User: The target is Holliday junction resolvase RecU.

Target sequence: MNYPNGKPYSKNKPLDGRKSSPFSSNIEYGGRGMTLEKDIEQSNTFYLKSGIAVIHKKPTPVQIVNVHYPKRSKAVINEAYFRTPSTTDYNGVYNGYYIDFEAKETKNKTSFPLNNIHAHQVEHMKNTYHQKGIVFLMIRFKSLDEVYLLPYSKFEKYWQRYINNIKKSITVEEIRKNGYHIPYQYQPRLNYLKAVDKLILDESEDRV

Starting nanobody sequence: EVQLVESGGGLVQAGGSLRLSCVASGITFGNGLTAWYRQPPGNERDWVATIIGFSTFYADSVKGRFTVSRDNAKNTLYLQMNSLEPEDTATYYCWDRRNKIWGQGTLVTVSS

This is the structural model for those sequences.
Amino acid sequence: MNYPNGKPYSKNKPLDGRKSSPFSSNIEYGGRGMTLEKDIEQSNTFYLKSGIAVIHKKPTPVQIVNVHYPKRSKAVINEAYFRTPSTTDYNGVYNGYYIDFEAKETKNKTSFPLNNIHAHQVEHMKNTYHQKGIVFLMIRFKSLDEVYLLPYSKFEKYWQRYINNIKKSITVEEIRKNGYHIPYQYQPRLNYLKAVDKLILDESEDRV
Amino acid sequence: EVQLVESGGGLVQAGGSLRLSCVASGITFGNGLTAWYRQPPGNERDWVATIIGFSTFYADSVKGRFTVSRDNAKNTLYLQMNSLEPEDTATYYCWDRRNKIWGQGTLVTVSS
């Protein structure tokens, strides 16, 4: 929250433009996580244009119900439903490493609730990790304006704690201890690949 | 043919400085993980410094004295070694993780 990551204007209250948009407050699914998602997308665009990494958000999972073909080579989706995600939101390649991560926000100042994460997503993360993928959660504590990378290797024990009904969250202190801080910058907005560099080094088996 | 060639080693007095270079041919370092290791006489090869992406990392024994850097236009990895001590005497090797290749090494001797 300092010089390059100074207090960005993050206004939750509607601006005048929002007041001119009837029913805009009724569209819930697109607003949740939009600020973190926008920061990641800006960073991913910078990485791509700079030749640093190729990382994209996966397509939104939908079940298509009705398709119209005004031409053979053109299809228009008339109706679809959102589906429960079975994998993480982001993947790509950085320096020959496969990158795979989920991004979540919380307004909670003291902990990250694990009910925000689908069991199928954790199973995907586990399988990817076993294939030597670089797998993590990106967690924003919105009220603290802090973002962390939590590696799957550290997350696994908290997930086991959750499914065994011992504790339903990870404290901010646990995330600070086991995770990597992701700095805000002007360019890229979230330099999360700096945290990935540290993760790769710390977990490298080829370090002689 | 893929190879890494280190240079810049030699004899230097304690307190002095050297800059090592490692030129890659047949591959491009890019933003990948590349590193310096050293092998003191009669000892195992020890990690010295790593550069990957946006980040550099150092062994505790060299932190503050050594600086790793990379010039992608010259496809060259550097190790700037300052405040050299006799225990820094070793053969220094360049390592590229993606291709899993070592250079042939350059000898650094630090006399008291």

Expert: All structures and binding effects discussed here are computed, and none has been measured.

User: Numbering each chain sequentially, what does I52Y + F57A do to the nanobody?

Expert: It is predicted to weaken binding sharply. In the starting design, our baseline, these CDR2 residues lie against a target helix: Ile52 on Asp197 and Ile200, and Phe57 on Asp197, Lys198 and Leu201. The mutant has no reliable pose. Tyrosine may crowd the helix, or alanine may leave it uncovered.

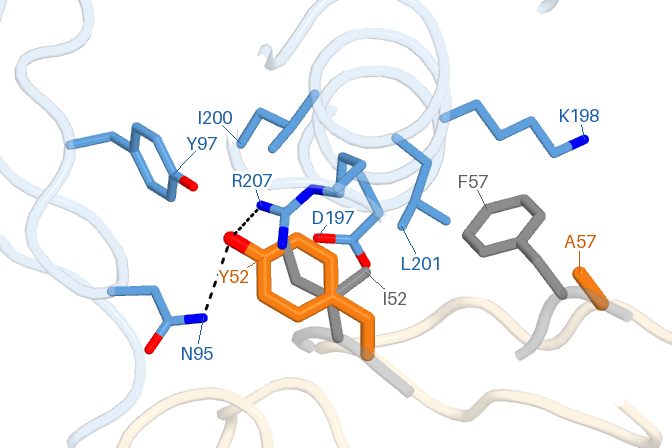
I52Y + F57A near target Asp197, Ile200 and Leu201, with old side chains gray, new ones orange and target residues blue. Throughout, dashed lines are the polar contacts of just the one model drawn; some don't hold up in repeat predictions, and the text doesn't count them.

User: What about S55D + R97T?

Expert: Predicted affinity falls steeply. Binder Ser55 hydrogen-bonds to target Asp197, while Arg97 in CDR3 hydrogen-bonds to target Tyr97 and forms a salt bridge with Asp206. No dependable pose emerges, but aspartate would bring like charges together, and threonine cannot form that bridge.

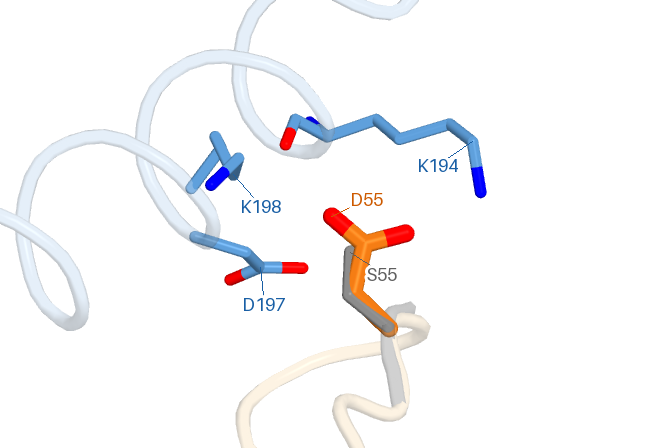
S55D overlaid on the baseline pose, beside target Lys194, Asp197 and Lys198.

User: And S55K + R97L at the same positions?

Expert: This mutant also scores far below the baseline, and its placement is uncertain. Lysine could in principle pair with target Asp197, but it would also sit near Lys194 and Lys198. Leucine cannot make arginine's polar contacts. Either substitution could be responsible.

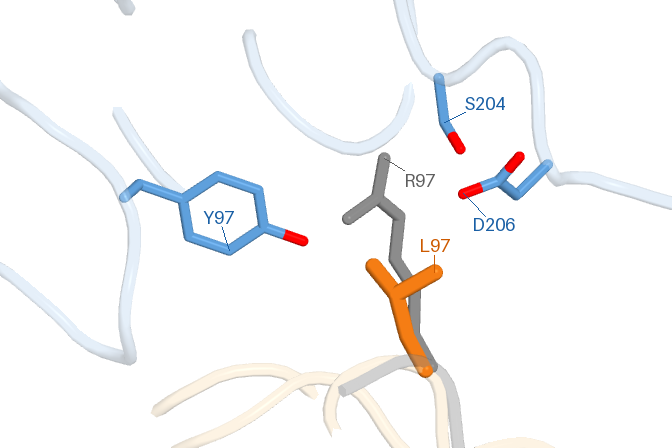
R97L overlaid on the baseline pose, near target Tyr97, Ser204 and Asp206.

User: How does G53D + S55P fare?

Expert: It is predicted to bind much more weakly, with no convincing pose. Binder Gly53 only grazes target Tyr94, Asn95 and Asp197, and aspartate would add bulk and negative charge there. Proline lacks both a hydroxyl and a backbone NH, so it probably cannot reproduce Ser55's hydrogen bonds to Asp197.

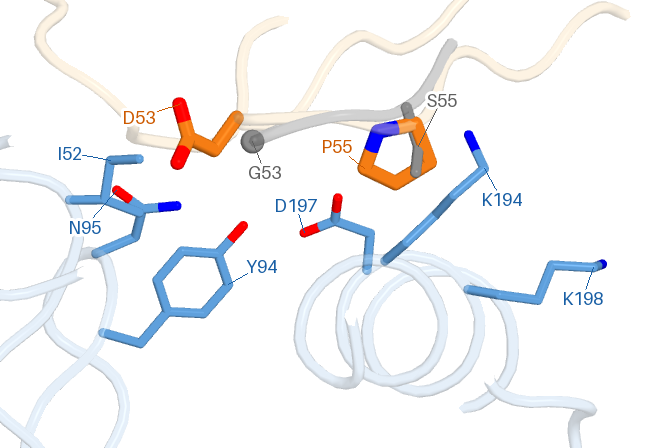
G53D + S55P overlaid on the baseline pose, near target Tyr94, Asn95 and Asp197.

User: What happens with I52L + F54H?

Expert: Predicted affinity drops a long way. Binder Phe54 rests against the target's Tyr47, Ile52, Leu193 and Lys194, and its backbone hydrogen-bonds to Asp197. The more polar histidine may suit this largely oily patch poorly. Leucine is a milder change, but the pose is unresolved and the two effects cannot be separated.

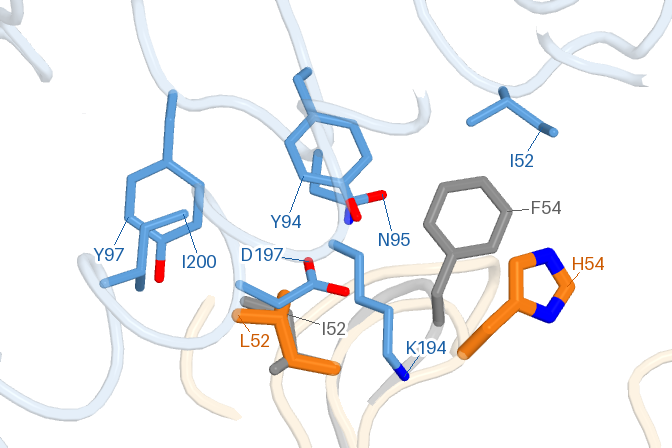
I52L + F54H overlaid on the baseline pose, near target Ile52, Lys194, Asp197 and Ile200.

User: What about S55T + R98G?

Expert: The pair scores far below the baseline, without a trustworthy pose. Threonine keeps a hydroxyl for target Asp197, though it adds a branch. Glycine removes the CDR3 arginine that hydrogen-bonds to the backbone of target Asn95, and may also loosen the loop.

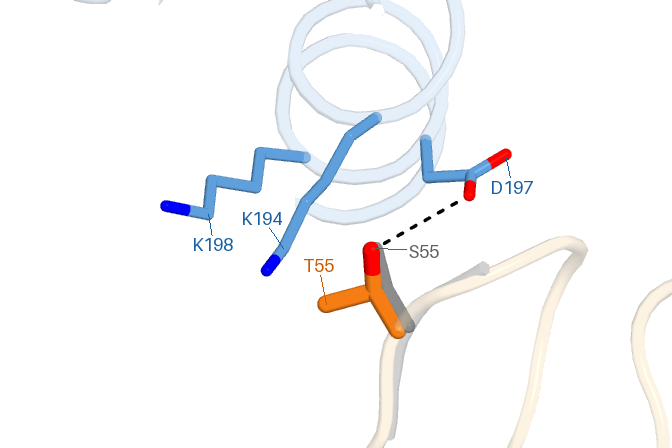
S55T beside target Lys194, Asp197 and Lys198.

User: And F54Y + R98H?

Expert: Binding is predicted to weaken greatly, and the nanobody has no settled position. Tyrosine adds a hydroxyl to the ring lying against target Leu193 and its neighbors, while histidine may be too short to reach Asn95 as Arg98 does. Neither explanation is tested alone.

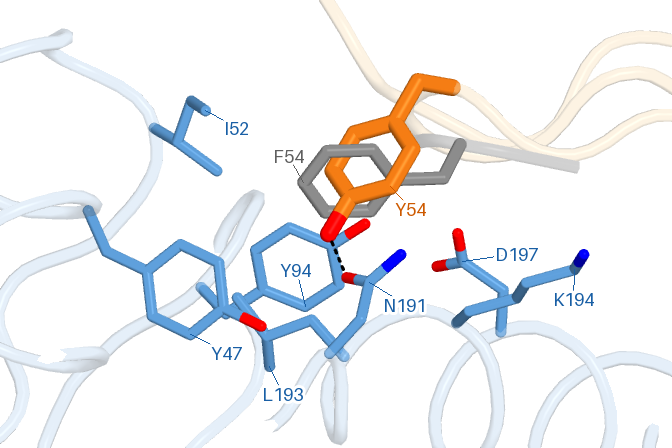
F54Y among target Tyr47, Ile52, Leu193 and Lys194.

User: What does L33V + F57E do?

Expert: Predicted affinity falls. Leu33 in CDR1 only brushes target Tyr97 and Ile200, and valine is shorter. Glutamate replaces the Phe57 ring with a negative charge near target Asp197 and Leu201, a plausible mismatch, although the pose is too uncertain to confirm it.

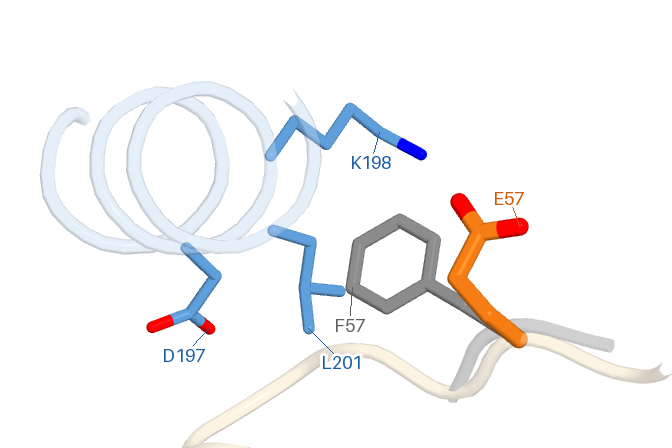
F57E near target Asp197, Lys198 and Leu201.

User: What about G32F + S55V + F57R?

Expert: This mutant is predicted to strengthen binding and becomes the baseline. In CDR1, Phe32 lies against target Asn95, replacing glycine's backbone hydrogen bond. Val55 gives up serine's hydrogen bonds to Asp197 but nestles against Lys194, Asp197, Lys198 and Leu201. Arg57 keeps contact with Leu201 and adds a salt bridge to Asp202. Elsewhere, binder Ile52 gains Leu201, and Phe54 loses Tyr47.

Broader nonpolar contact and the new charge pair may outweigh the lost hydrogen bonds, but no single substitution can be credited.

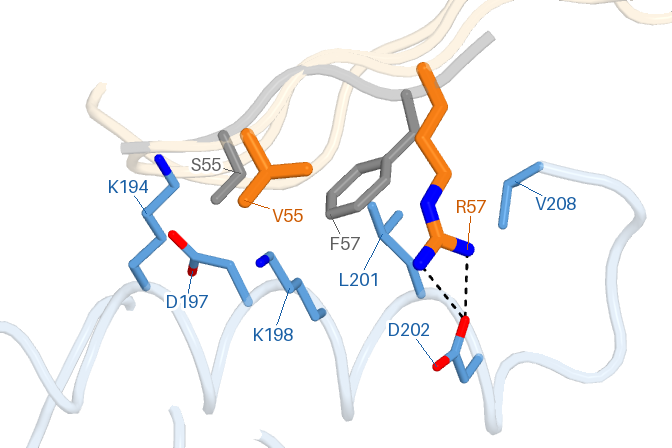
S55V + F57R alongside target Lys194, Asp197, Lys198, Leu201 and Asp202.

User: From there, how does N31S + F54E compare?

Expert: It scores below the new baseline. Binder Ser31 loses Asn31's backbone hydrogen bond to target Asn95. Glu54 merely skims Lys194 and Asp197, whereas Phe54 covers the target's Ile52, Asn191, Leu193 and Lys194 and bonds to Asp197. Val55 also loses Lys194. New hydrogen bonds from binder Leu33 and Arg97 to Asn95, and a Thr50 contact with Leu201, apparently do not compensate.

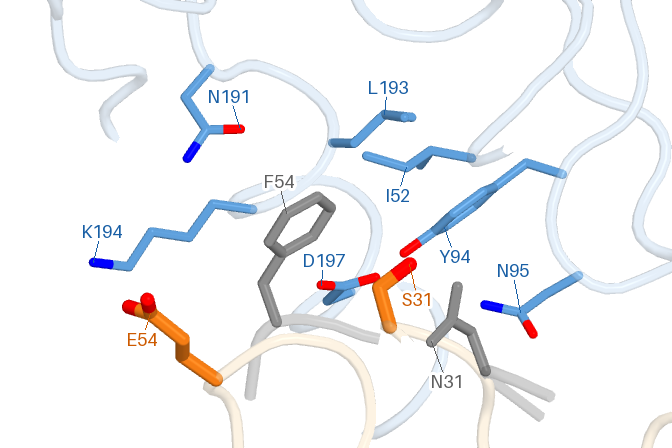
N31S + F54E near target Ile52, Asn95, Leu193, Lys194 and Asp197.

User: What does R97S do by itself?

Expert: Predicted affinity rises, and Ser97 is carried forward. In the baseline, binder Arg97 now only brushes target Tyr97, Ser204 and Asp206, and serine makes no lasting contact. Binder Lys100 regains the salt bridge to Asp206 that it has in the starting design, while Val55 loses Leu201. Removing an underused arginine may let lysine pair better with the aspartate.

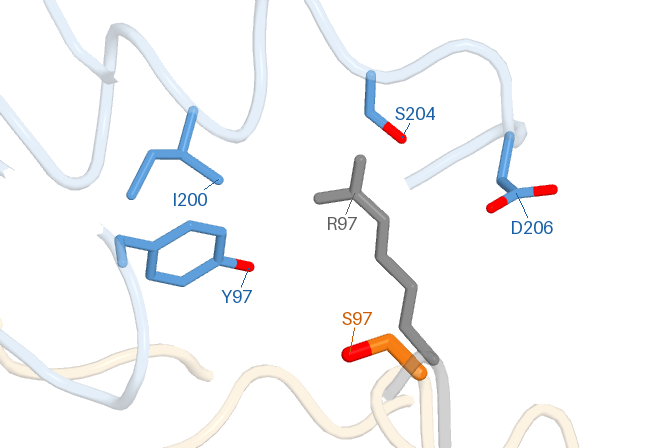
R97S near target Tyr97, Ser204 and Asp206.

User: And F32M + I52L?

Expert: The mutant is predicted to bind more tightly and becomes the baseline. Binder Met32 has less contact with target Asn95 than Phe32 does. Leu52 meets the same Asp197, Ile200 and Leu201 as isoleucine, and Val55 recovers Leu201. CDR2 may sit better on the helix, though the contacts do not clearly explain the gain. Leucine is evidently tolerated here, which casts suspicion on histidine in the earlier I52L + F54H.

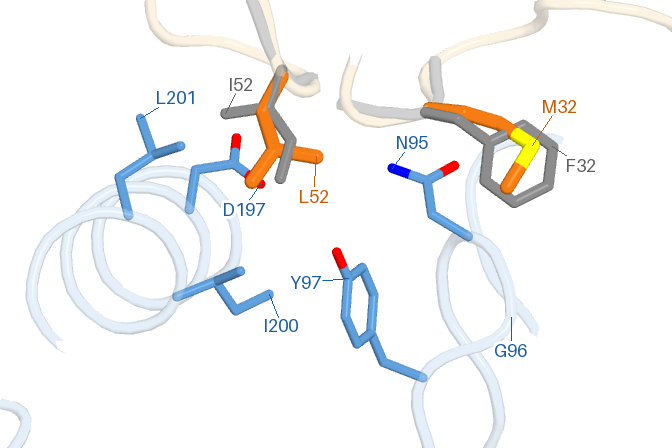
F32M + I52L near target Asn95, Asp197, Ile200 and Leu201.

User: What about L33I + L52I + F54S?

Expert: It scores far below the baseline and yields no reliable pose. Binder Leu33 now lies on target Leu201 and Val208, where a different branch may fit poorly. Ile52 restores a residue that earlier baselines accommodate. Serine removes the Phe54 ring from the patch around target Leu193, which seems the likeliest cost.

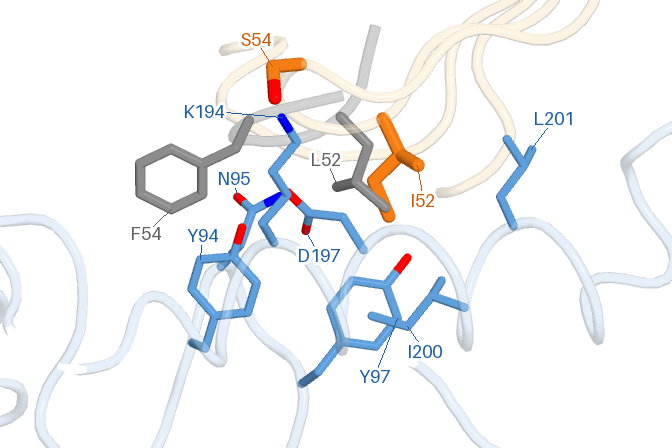
L52I + F54S near target Lys194, Asp197, Ile200 and Leu201.

User: How does L52H fare alone?

Expert: It is predicted to weaken binding. Binder His52 touches the same target residues as leucine, Asp197, Ile200 and Leu201, so the contact pattern does not explain the loss. A flat, polar ring probably matches Ile200 and Leu201 less well than an aliphatic side chain.

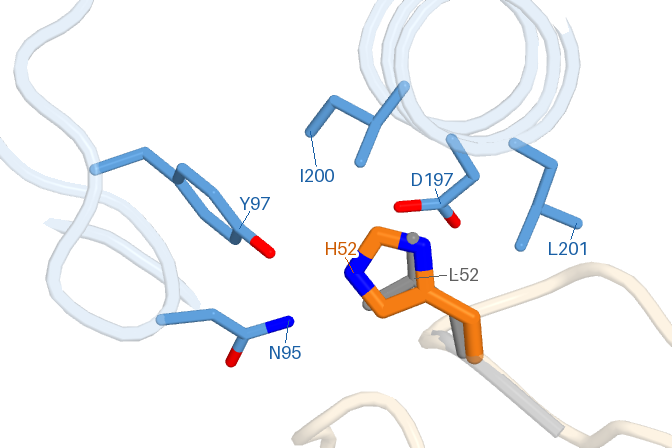
L52H beside target Asp197, Ile200 and Leu201.

User: And N31Q + V55D?

Expert: Predicted affinity falls sharply, and no pose is dependable. Binder Asn31 lies against target Asn95 and bonds to it through the backbone, an arrangement the longer glutamine might disturb. Aspartate replaces Val55's nonpolar surface with a charge beside target Asp197 and Leu201, possibly unfavorable despite the nearby lysines.

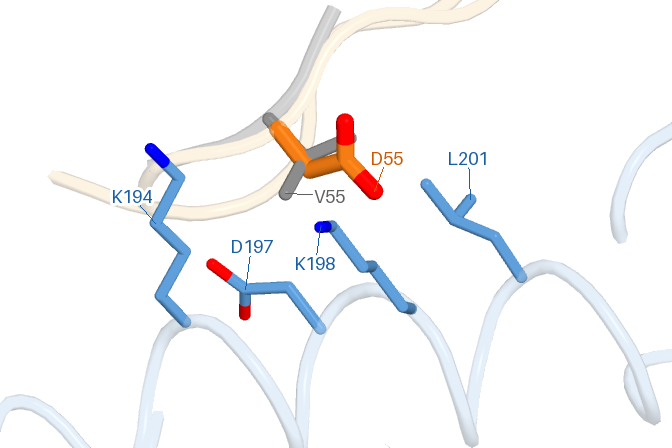
V55D among target Lys194, Asp197, Lys198 and Leu201.

User: What does L33S + T50S + F54L do?

Expert: This mutant is predicted to bind far more weakly, and its pose shifts. Binder Leu33 and Thr50 both contact target Val208, and Leu33 also meets Leu201, but the serines only skim the surface. Leu54 keeps none of Phe54's steady contacts. In the framework, Trp47 loses Val208, while Tyr37 gains a hydrogen bond to the backbone of target Asp206. Shrinking these side chains together probably removes too much nonpolar support.

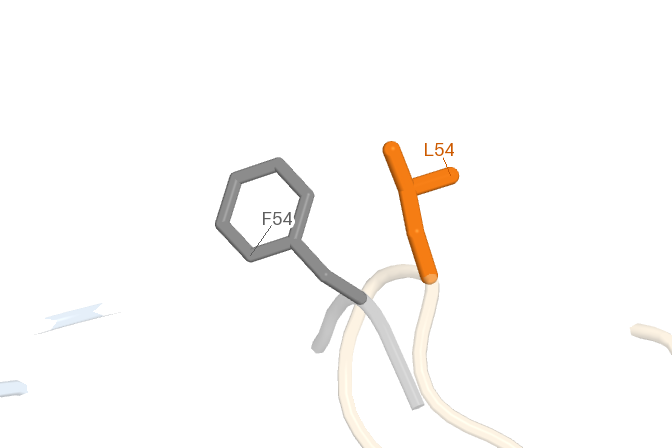
F54L with the baseline binder overlaid on the mutant's pose, and no target residue close enough to be drawn.

User: Which design comes out best overall?

Expert: The baseline reached with F32M + I52L. Relative to the start it carries G32M + I52L + S55V + F57R + R97S, and it is predicted to bind much more tightly, with a confidently modelled interface.

Final sequence: EVQLVESGGGLVQAGGSLRLSCVASGITFGNMLTAWYRQPPGNERDWVATILGFVTRYADSVKGRFTVSRDNAKNTLYLQMNSLEPEDTATYYCWDSRNKIWGQGTLVTVSS

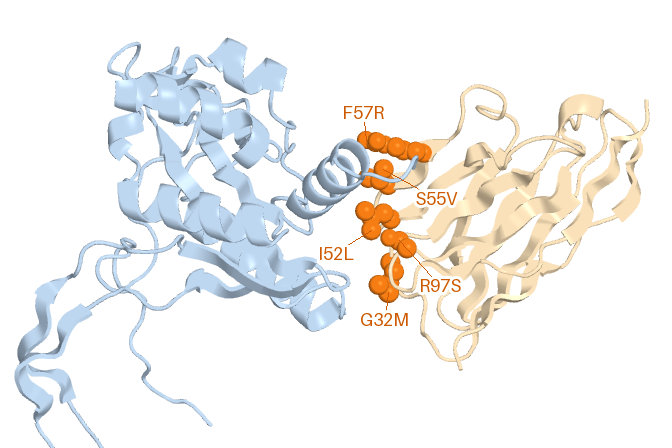
The whole final complex, with the target pale blue, the binder pale orange and side chains that differ from the start as orange spheres.

User: What does this target want from a binder?

Expert: The predictions favor nonpolar CDR2 side chains along the target helix from Leu193 to Asp202. Binder Leu52 covers Ile200 and Leu201, and the small, branched Val55 fits against Lys194, Asp197, Lys198 and Leu201. Phe54 lies on the target's Ile52, Leu193 and Lys194, with its backbone bonded to Asp197. Every mutant replacing that phenylalanine scores lower, though each also carries other substitutions.

Around this core, the predictions favor positive charges that reach an acidic partner: binder Arg57 with target Asp202, and Lys100 with Asp206. At binder position 97, serine is preferred to an arginine that makes little contact. Binder Asn31 holds target Asn95, while Leu33, Trp47 and Thr50 gather around the target's terminal Val208. Binder Tyr37 bonds to the backbone of Arg207, and Trp95 rests on Asp206.

The clearest thing to avoid is histidine at binder position 52. On evidence from combined substitutions only, the predictions also disfavor acidic residues at 53, 54, 55 and 57, replacing Arg98, and shrinking the side chains that cover target Leu201 and Val208.